Target sequence, an Fe-S metabolism associated domain-containing protein: MNKWPNKIQEIIDEFSDALDQMERYEMLFEYAEEIDELDKSEWTNKTRVVGCQSEAHVLIEFGENGFHLRGSSDSQIIQGLMAITAIALEGLTPEEVTGFSPNFVSEMKVLETLTPNRANGFLNMFMRIQDDAREMLG

Starting antibody Fv, with heavy and light chains each numbered sequentially: VH: EVQLVQSGAEVKKPGESLKISCKGSGYIFTKSWSGWVRQMPGKGLEWMGIIFIYFEITRYSPSFQGQVTISADKSITTAYLQWSSLKASDTAMYYCAREDGDVPFDYWGQGTLVTVSS VL: DIVMTQTPLSSPVTLGQPASISCRSSQSLIDKDGFNILSWLQQRPGQPPRLLIYDASKRASGVPDRFSGSGAGTDFTLKISRVEAEDVGVYYCMQGLQAPYTFGGGTKVEIK

Computed backbone of the complex, before any changes:
Amino acid sequence: MNKWPNKIQEIIDEFSDALDQMERYEMLFEYAEEIDELDKSEWTNKTRVVGCQSEAHVLIEFGENGFHLRGSSDSQIIQGLMAITAIALEGLTPEEVTGFSPNFVSEMKVLETLTPNRANGFLNMFMRIQDDAREMLG
Amino acid sequence: EVQLVQSGAEVKKPGESLKISCKGSGYIFTKSWSGWVRQMPGKGLEWMGIIFIYFEITRYSPSFQGQVTISADKSITTAYLQWSSLKASDTAMYYCAREDGDVPFDYWGQGTLVTVSS
Amino acid sequence: DIVMTQTPLSSPVTLGQPASISCRSSQSLIDKDGFNILSWLQQRPGQPPRLLIYDASKRASGVPDRFSGSGAGTDFTLKISRVEAEDVGVYYCMQGLQAPYTFGGGTKVEIK
Repeated sequence: MNKWPNKIQEIIDEFSDALDQMERYEMLFEYAEEIDELDKSEWTNKTRVVGCQSEAHVLIEFGENGFHLRGSSDSQIIQGLMAITAIALEGLTPEEVTGFSPNFVSEMKVLETLTPNRANGFLNMFMRIQDDAREMLG
Repeated sequence: EVQLVQSGAEVKKPGESLKISCKGSGYIFTKSWSGWVRQMPGKGLEWMGIIFIYFEITRYSPSFQGQVTISADKSITTAYLQWSSLKASDTAMYYCAREDGDVPFDYWGQGTLVTVSS
Repeated sequence: DIVMTQTPLSSPVTLGQPASISCRSSQSLIDKDGFNILSWLQQRPGQPPRLLIYDASKRASGVPDRFSGSGAGTDFTLKISRVEAEDVGVYYCMQGLQAPYTFGGGTKVEIK
């Protein structure tokens, strides 16, 4: 079992220690405001996450400083999870991204509070990010 | 094409164990939820529980918590519903259904009739 | 538990005429993003259930446009604009907002 990097471990601890379901939603909404937003004028069919009921868009970059995610969604729940994913993956190599487990969301106890549709939407978004990273490996 | 194929009808006695199956095909099994629904003879539908396959997270209806076990085997794309000790009141039709992407319970199995009698 | 109440219990309908089925929930079905987590299922005699409508108003793939869903919050309606012989069966509403997910008691549609 891989250890989580400290930054995502701290988020896991924060969410798992929340008092109730409402507090976890409030945390998600706060994180949603922190994302490096992909403006609606930049949305294309290429950025759109397939298999997500809400409108969700991701654009990943691998520059000198490694992985960076820009994204947005009309669902605050999805955008919050997207922001946390961006934090978890920031600075990683394409190899590290493709091997990264999405299980941090399960350990945050967030999946228990989501409808099945929202949980599936997250998984599709995460796997899309990994697919994009995999294409960088050629 | 998406298909859910359930194991065949069962005739059992009270106190016996039983495990029925639901094999999914035509979709990415691990990206789905598999749910179980009971329909007693002449009655409506009752949600028993659901499993998120990827994370193996289960949710049970309180009426069925501790009465059944929901599980899955990812390697053969199969979900299971299991009793350790059947009761006559378990006589019913049992359906599996999947939930994937945007659309909840969009495909259903054909049902498994379980008859429990002395 | 969210209680789902359907009316009527039985809806005998003349072929080609409209039918309307009501579903009321004991609490709001609106999720944190504003979606109504309400589905309608059809069960024809001797068959498994079939999804007709999800999110209160979205038709599932392959469902004819004579089926429509409406409503929000606690009050929802399924309408069949022109009932056909193949529409005979029992219709259920279901909430998927919170576990345990719950069904209405069903409405039998039959041709008179």

The site was a surface of helices and loops. The heavy chain covered a largely nonpolar patch of target Pro102, Leu111, Pro116, Ala119, Leu123 and Met127. The light chain's CDR-L1 reached target Tyr25, Phe29, Ile77 and Arg118, and both chains met target Gln53. All structures and binding changes here came from computation, and none was measured.

## Round 1

Heavy Y54A was predicted to destabilize the complex severely. In CDR-H2, Tyr54 had rested against target Pro102, Leu123 and Met127, and the alanine variant could not be placed reliably. A methyl group was probably too small to cover that hydrophobic surface.

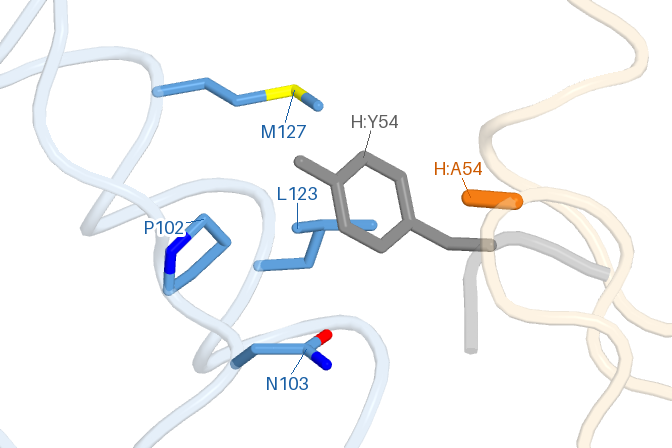
Heavy Y54A is overlaid on the earlier pose, with the old side chain gray, the new one orange, and target Pro102, Leu123 and Met127 blue. The close-ups each come from a single predicted structure, whose polar contacts are dashed; a bond that most other predictions lack is treated as absent in the text.

## Round 2

Heavy G101L/D102V with light K32I underperformed the starting design in silico. In CDR-H3, Leu101 gained packing against target Gly51 and Asn120, while Val102 traded the aspartate's hydrogen bond to the target Gln53 backbone for one from its own backbone to target Asn117. Light Ile32 kept the lysine's contacts except target Met22. No single edit could be blamed.

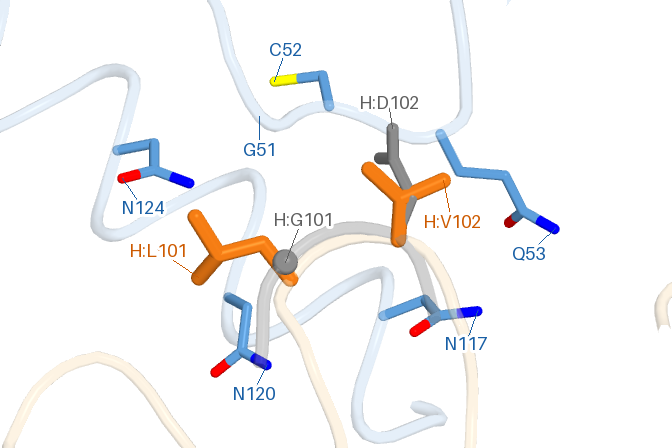
Heavy G101L/D102V is shown with target Gly51, Gln53, Asn117 and Asn120.

## Round 3

Heavy F55N was computed to be highly unfavorable. This CDR-H2 phenylalanine had lain across target Pro102, Asn103, Ser106 and Leu111, and no dependable binding mode emerged without it. A small polar amide likely made a poor substitute for the ring's broad nonpolar face.

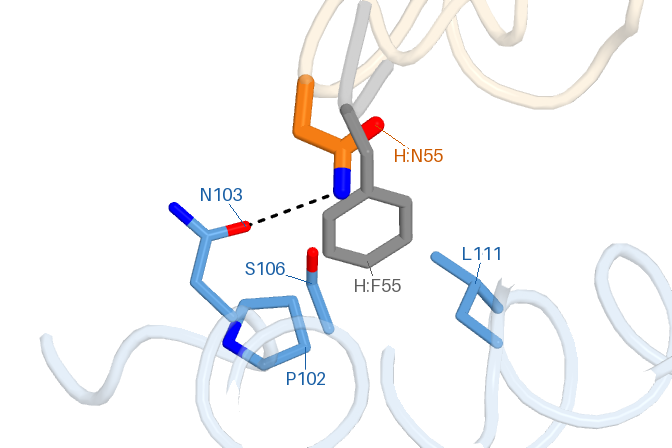
Heavy F55N is shown with target Pro102, Asn103, Ser106 and Leu111.

## Round 4

Heavy Y54K/F55Y/G101N/D102I underperformed by a wide margin in silico, leaving the antibody's placement uncertain. The set put a charge where heavy Tyr54 had covered hydrophobic residues and removed the heavy Asp102 side chain that bonded to target Gln53. Either could have hurt, but the edits were not separable.

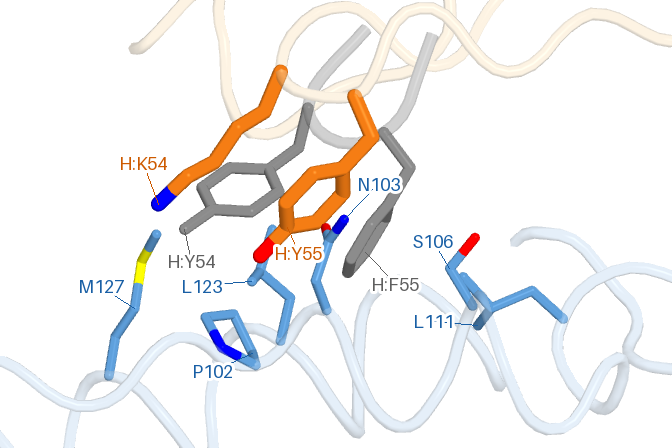
Heavy Y54K/F55Y is overlaid on the earlier pose beside target Pro102, Leu111, Leu123 and Met127.

## Round 5

Heavy Y54F was computed to be about neutral, so the starting design remained the current lead. Phenylalanine met target Pro102, Leu123 and Met127 just as tyrosine had. Together with round 1, this suggested that the ring mattered and the hydroxyl was dispensable.

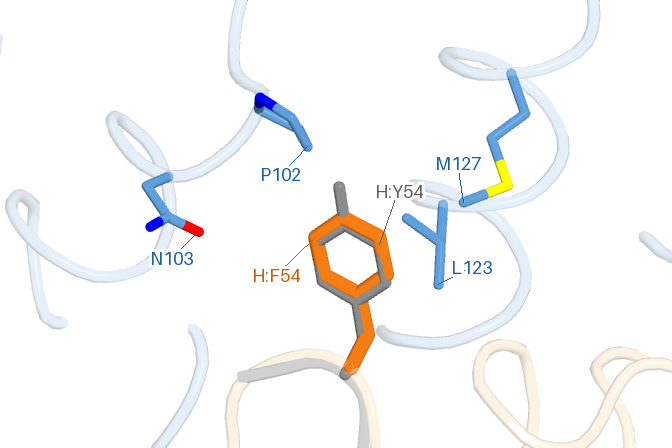
Heavy Y54F is shown with target Pro102, Leu123 and Met127.

## Round 6

Heavy K31Y was predicted to destabilize the complex strongly. In CDR-H1, Lys31 had lain along target Leu123 and Met127 and hydrogen-bonded to Asn124. The variant gave no trustworthy pose, perhaps because a rigid ring could not follow the path of a flexible chain with a polar tip.

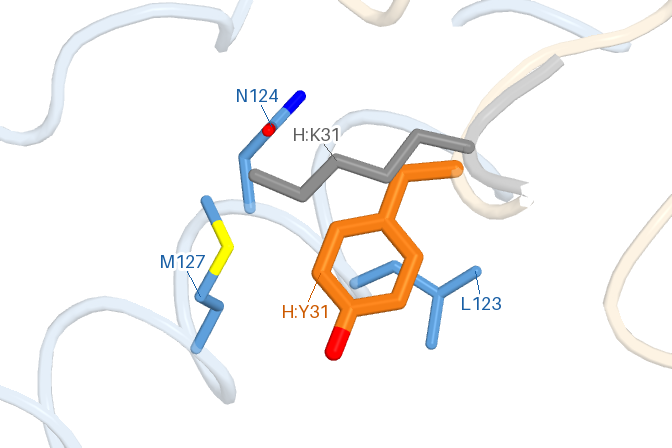
Heavy K31Y is shown with target Leu123, Asn124 and Met127.

## Round 7

Heavy R59Y/E99H/D100E was computed to be very unfavorable, and its bound arrangement was unresolved. Heavy Arg59 had hydrogen-bonded to the backbone of target Leu111 and Leu114, while heavy Glu99 met target Pro116 and heavy Asp100 only grazed target Asn120. Losing the arginine's bonds was a plausible cost, though not an isolated one.

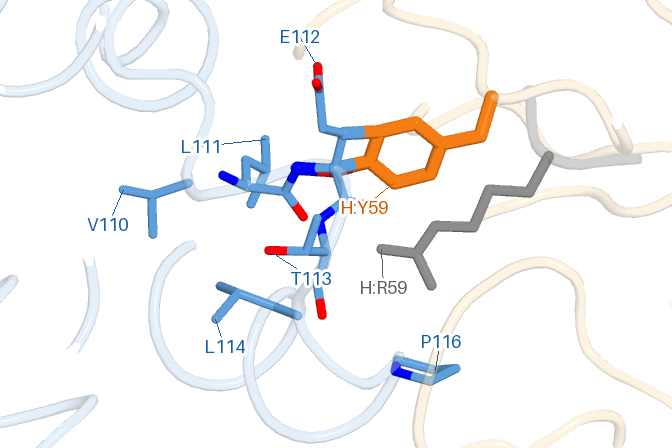
Heavy R59Y is shown with target Leu111, Glu112 and Leu114.

## Round 8

Heavy E99N outperformed the starting design in silico and became the current lead. Both side chains at this CDR-H3 position packed against target Pro116, so the contacts did not explain the gain. A neutral amide may have been easier to bury there than a carboxylate.

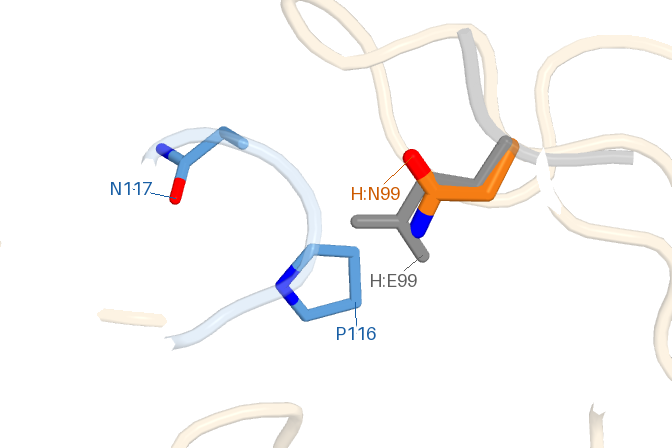
Heavy E99N is shown with target Pro116 and Asn117.

## Round 9

Heavy F55M/R59E with light F35M was predicted to destabilize the complex greatly relative to the current lead. No reliable structure resulted. The methionines replaced rings that had met target Pro102 and Leu111 on the heavy side, and target Gln53 and Arg118 on the light. Glutamate also could not donate arginine's hydrogen bonds, leaving several possible causes.

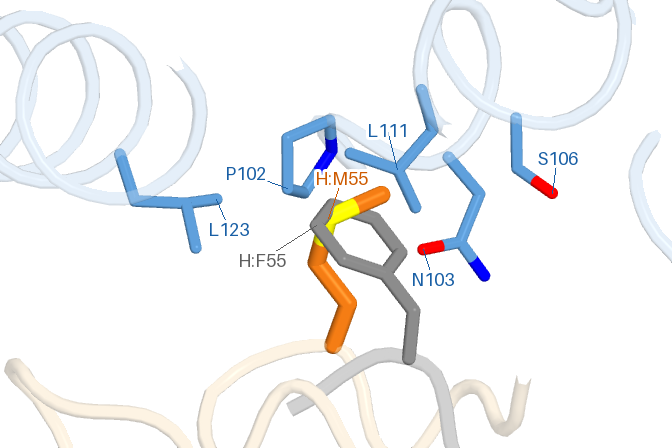
Heavy F55M is shown with target Pro102, Ser106 and Leu111.

## Round 10

Heavy F52N with light D55E/Y101S badly underperformed in silico and could not be positioned with confidence. Heavy Phe52 had covered target Ala119 and Leu123, light Asp55 had hydrogen-bonded to target Gln53, and light Tyr101 had brushed target Pro116. Lost nonpolar packing may have contributed, as might the longer acid.

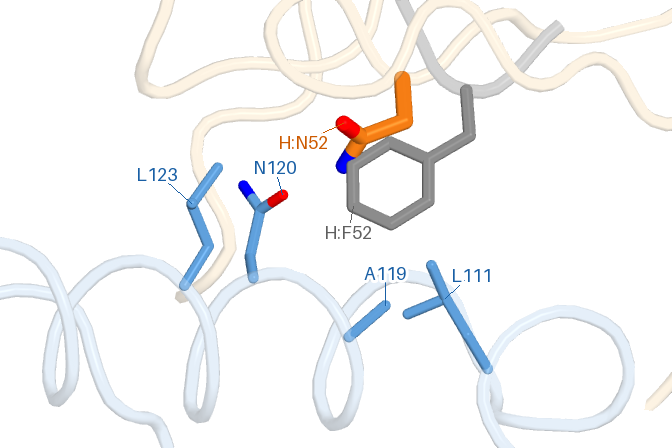
Heavy F52N is shown with target Leu111, Ala119 and Leu123.

## Round 11

Heavy D102V/V103K was computed to be favorable and joined E99N in the current lead. Heavy Asp102 had by then only skimmed the target, whereas Val102 packed against target Gly51 and bonded through its backbone to target Asn117. Heavy position 103 made no consistent contact before or after. The visible change was at the valine, but an indirect effect of the lysine remained possible, especially as D102V had been in the rejected round 2 set.

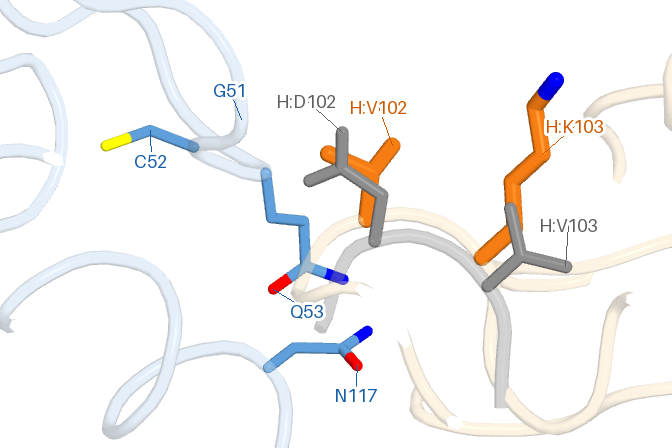
Heavy D102V/V103K is shown with target Gly51, Cys52, Gln53 and Asn117.

## Round 12

Heavy Y54F/I57V with light D33P was predicted to destabilize the complex. Light Asp33 had hydrogen-bonded to target Ser75 and the Gln76 backbone and formed a salt bridge with target Arg118. Proline kept none of these bonds, and neighboring light Lys32 and Phe35 lost packing. Heavy Val57 also drew back from target Leu111. With Y54F neutral earlier, the broken polar network seemed the likeliest cause.

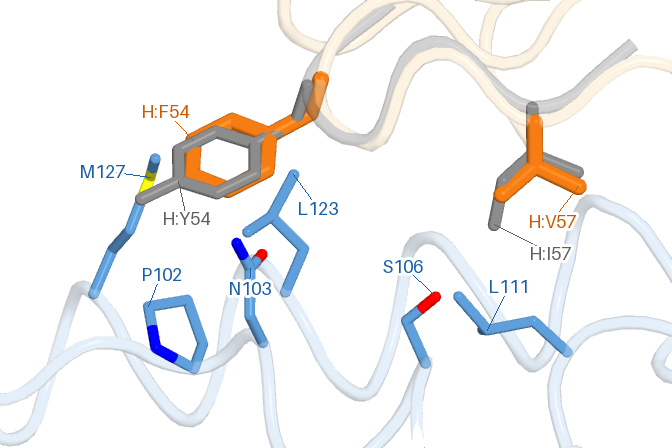
Heavy Y54F/I57V is shown with target Pro102, Leu111, Leu123 and Met127.

## Round 13

Heavy K31R/F55Y with light K32I/G96D outperformed the current lead in silico, and all four edits were kept. Heavy Arg31 added hydrogen bonding to target Asn124 and a salt bridge to target Asp131. Heavy Tyr55 kept a ring against target Pro102 and Leu123 while gaining a hydrogen bond to target Gln130.

Light Ile32 retained target Phe29 and Ile77 but lost Met22 and Tyr25, and light Asp96 in CDR-L3 settled against target Pro116. Unedited residues shifted too, with heavy Trp33 losing its bond to target Asn120, so the gain belonged to the set as a whole.

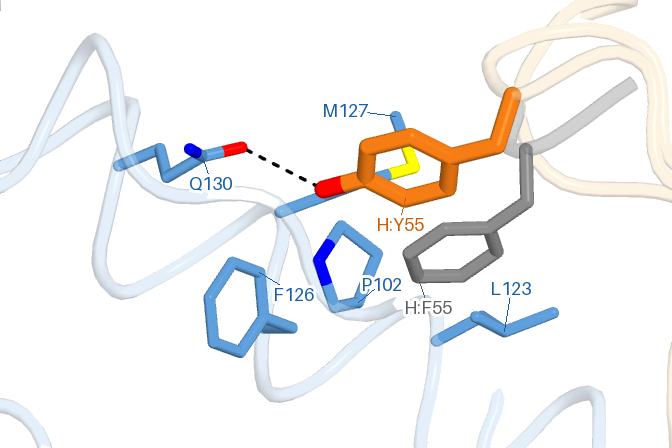
Heavy F55Y is shown with the old binder overlaid on the new pose, beside target Pro102, Leu123, Met127 and Gln130.

## Round 14

Heavy G101Q with light I32M/F35W was predicted to stabilize the complex and was carried forward. Where glycine had made only glancing contact, heavy Gln101 packed against target Gly51 and formed a backbone hydrogen bond to target Asn117. Light Met32 recovered target Tyr25, and light Trp35 reached target Gln53. The larger side chains may have jointly filled gaps. Heavy Arg31 lost its salt bridge, which suggested that this pairing was not essential.

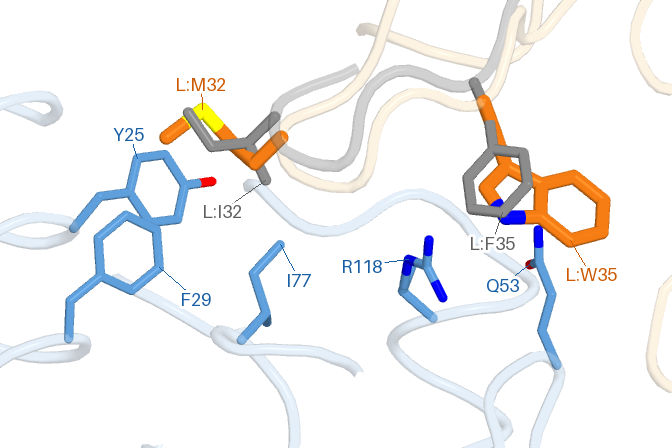
Light I32M/F35W is shown with target Tyr25, Phe29, Gln53 and Ile77.

## Round 15

Heavy S32Y/N99D/Q101Y with light W35F was computed to be strongly unfavorable. The hydrogen bonds from heavy Asn99, Gln101 and Trp33 to target Asn117 all disappeared, and light Phe35 no longer packed against target Gln53. Heavy Tyr32 stayed peripheral. Packing by heavy Tyr101 against target Gly51, Cys52 and Asn120 apparently did not compensate.

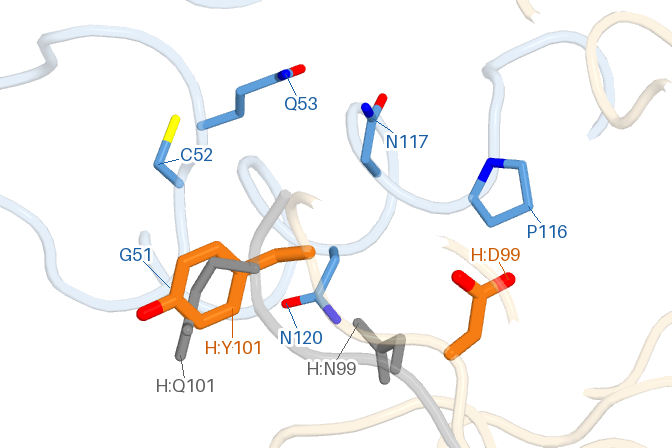
Heavy N99D/Q101Y is shown with target Gly51, Pro116, Asn117 and Asn120.

## Round 16

Heavy T30A with light D31N/W35F greatly underperformed the current lead in silico. Neutralizing light Asp31 removed its salt bridge to target Arg118, while heavy Thr30 had had little contact to lose. As in round 15, light Phe35 gave up target Gln53 and heavy Trp33 lost its bond to target Asn117. That cast suspicion on W35F, although it was never tried alone.

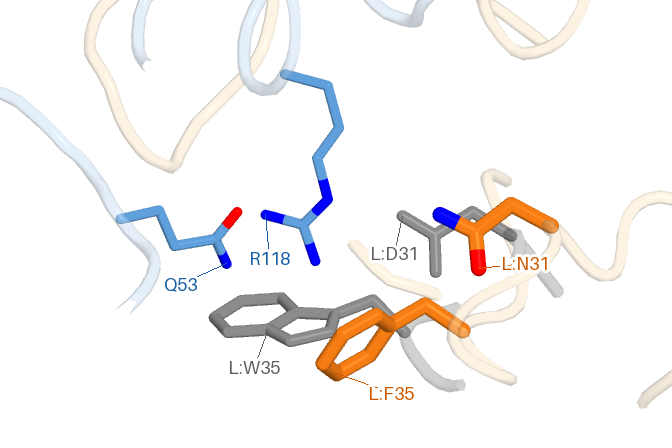
Light D31N/W35F is shown with target Gln53 and Arg118.

## Final design

The best design came from round 14. It carried heavy K31R/F55Y/E99N/G101Q/D102V/V103K and light K32M/F35W/G96D, and it far outperformed the start in silico.

Final sequence: VH: EVQLVQSGAEVKKPGESLKISCKGSGYIFTRSWSGWVRQMPGKGLEWMGIIFIYYEITRYSPSFQGQVTISADKSITTAYLQWSSLKASDTAMYYCARNDQVKPFDYWGQGTLVTVSS VL: DIVMTQTPLSSPVTLGQPASISCRSSQSLIDMDGWNILSWLQQRPGQPPRLLIYDASKRASGVPDRFSGSGAGTDFTLKISRVEAEDVGVYYCMQDLQAPYTFGGGTKVEIK

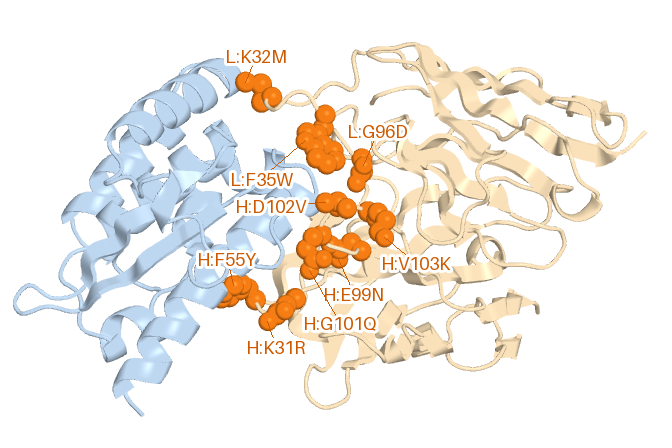
The whole final complex is shown with the target pale blue, the binder pale orange, and side chains that differ from the start as orange spheres.

## What the predictions favored

The predictions favored aromatic residues at heavy 52, 54 and 55, over the patch around target Pro102, Leu123 and Met127. Single edits supported this at heavy 54 and 55, where phenylalanine or tyrosine could serve. Heavy 31 suited a long, flexible lysine or arginine, and heavy 99 suited neutral asparagine beside target Pro116 and Asn117.

Other preferences rested on contacts and combined edits. They included heavy Trp33 over target Pro116, heavy Arg59 donating hydrogen bonds to the target backbone, and uncharged heavy Gln101 and Val102 against the target loop from Gly51 to Gln53. On the light chain, they included aspartates at 31 and 33 for target Arg118, methionine at 32 against target Tyr25, Phe29 and Ile77, and tryptophan at 35 by target Gln53.

The clearest changes to avoid were small side chains at heavy 54 or 55 and tyrosine at heavy 31. Less directly, the predictions also argued against an acid at heavy 99, replacing heavy Phe52 or Arg59, and removing either light-chain aspartate that paired with target Arg118.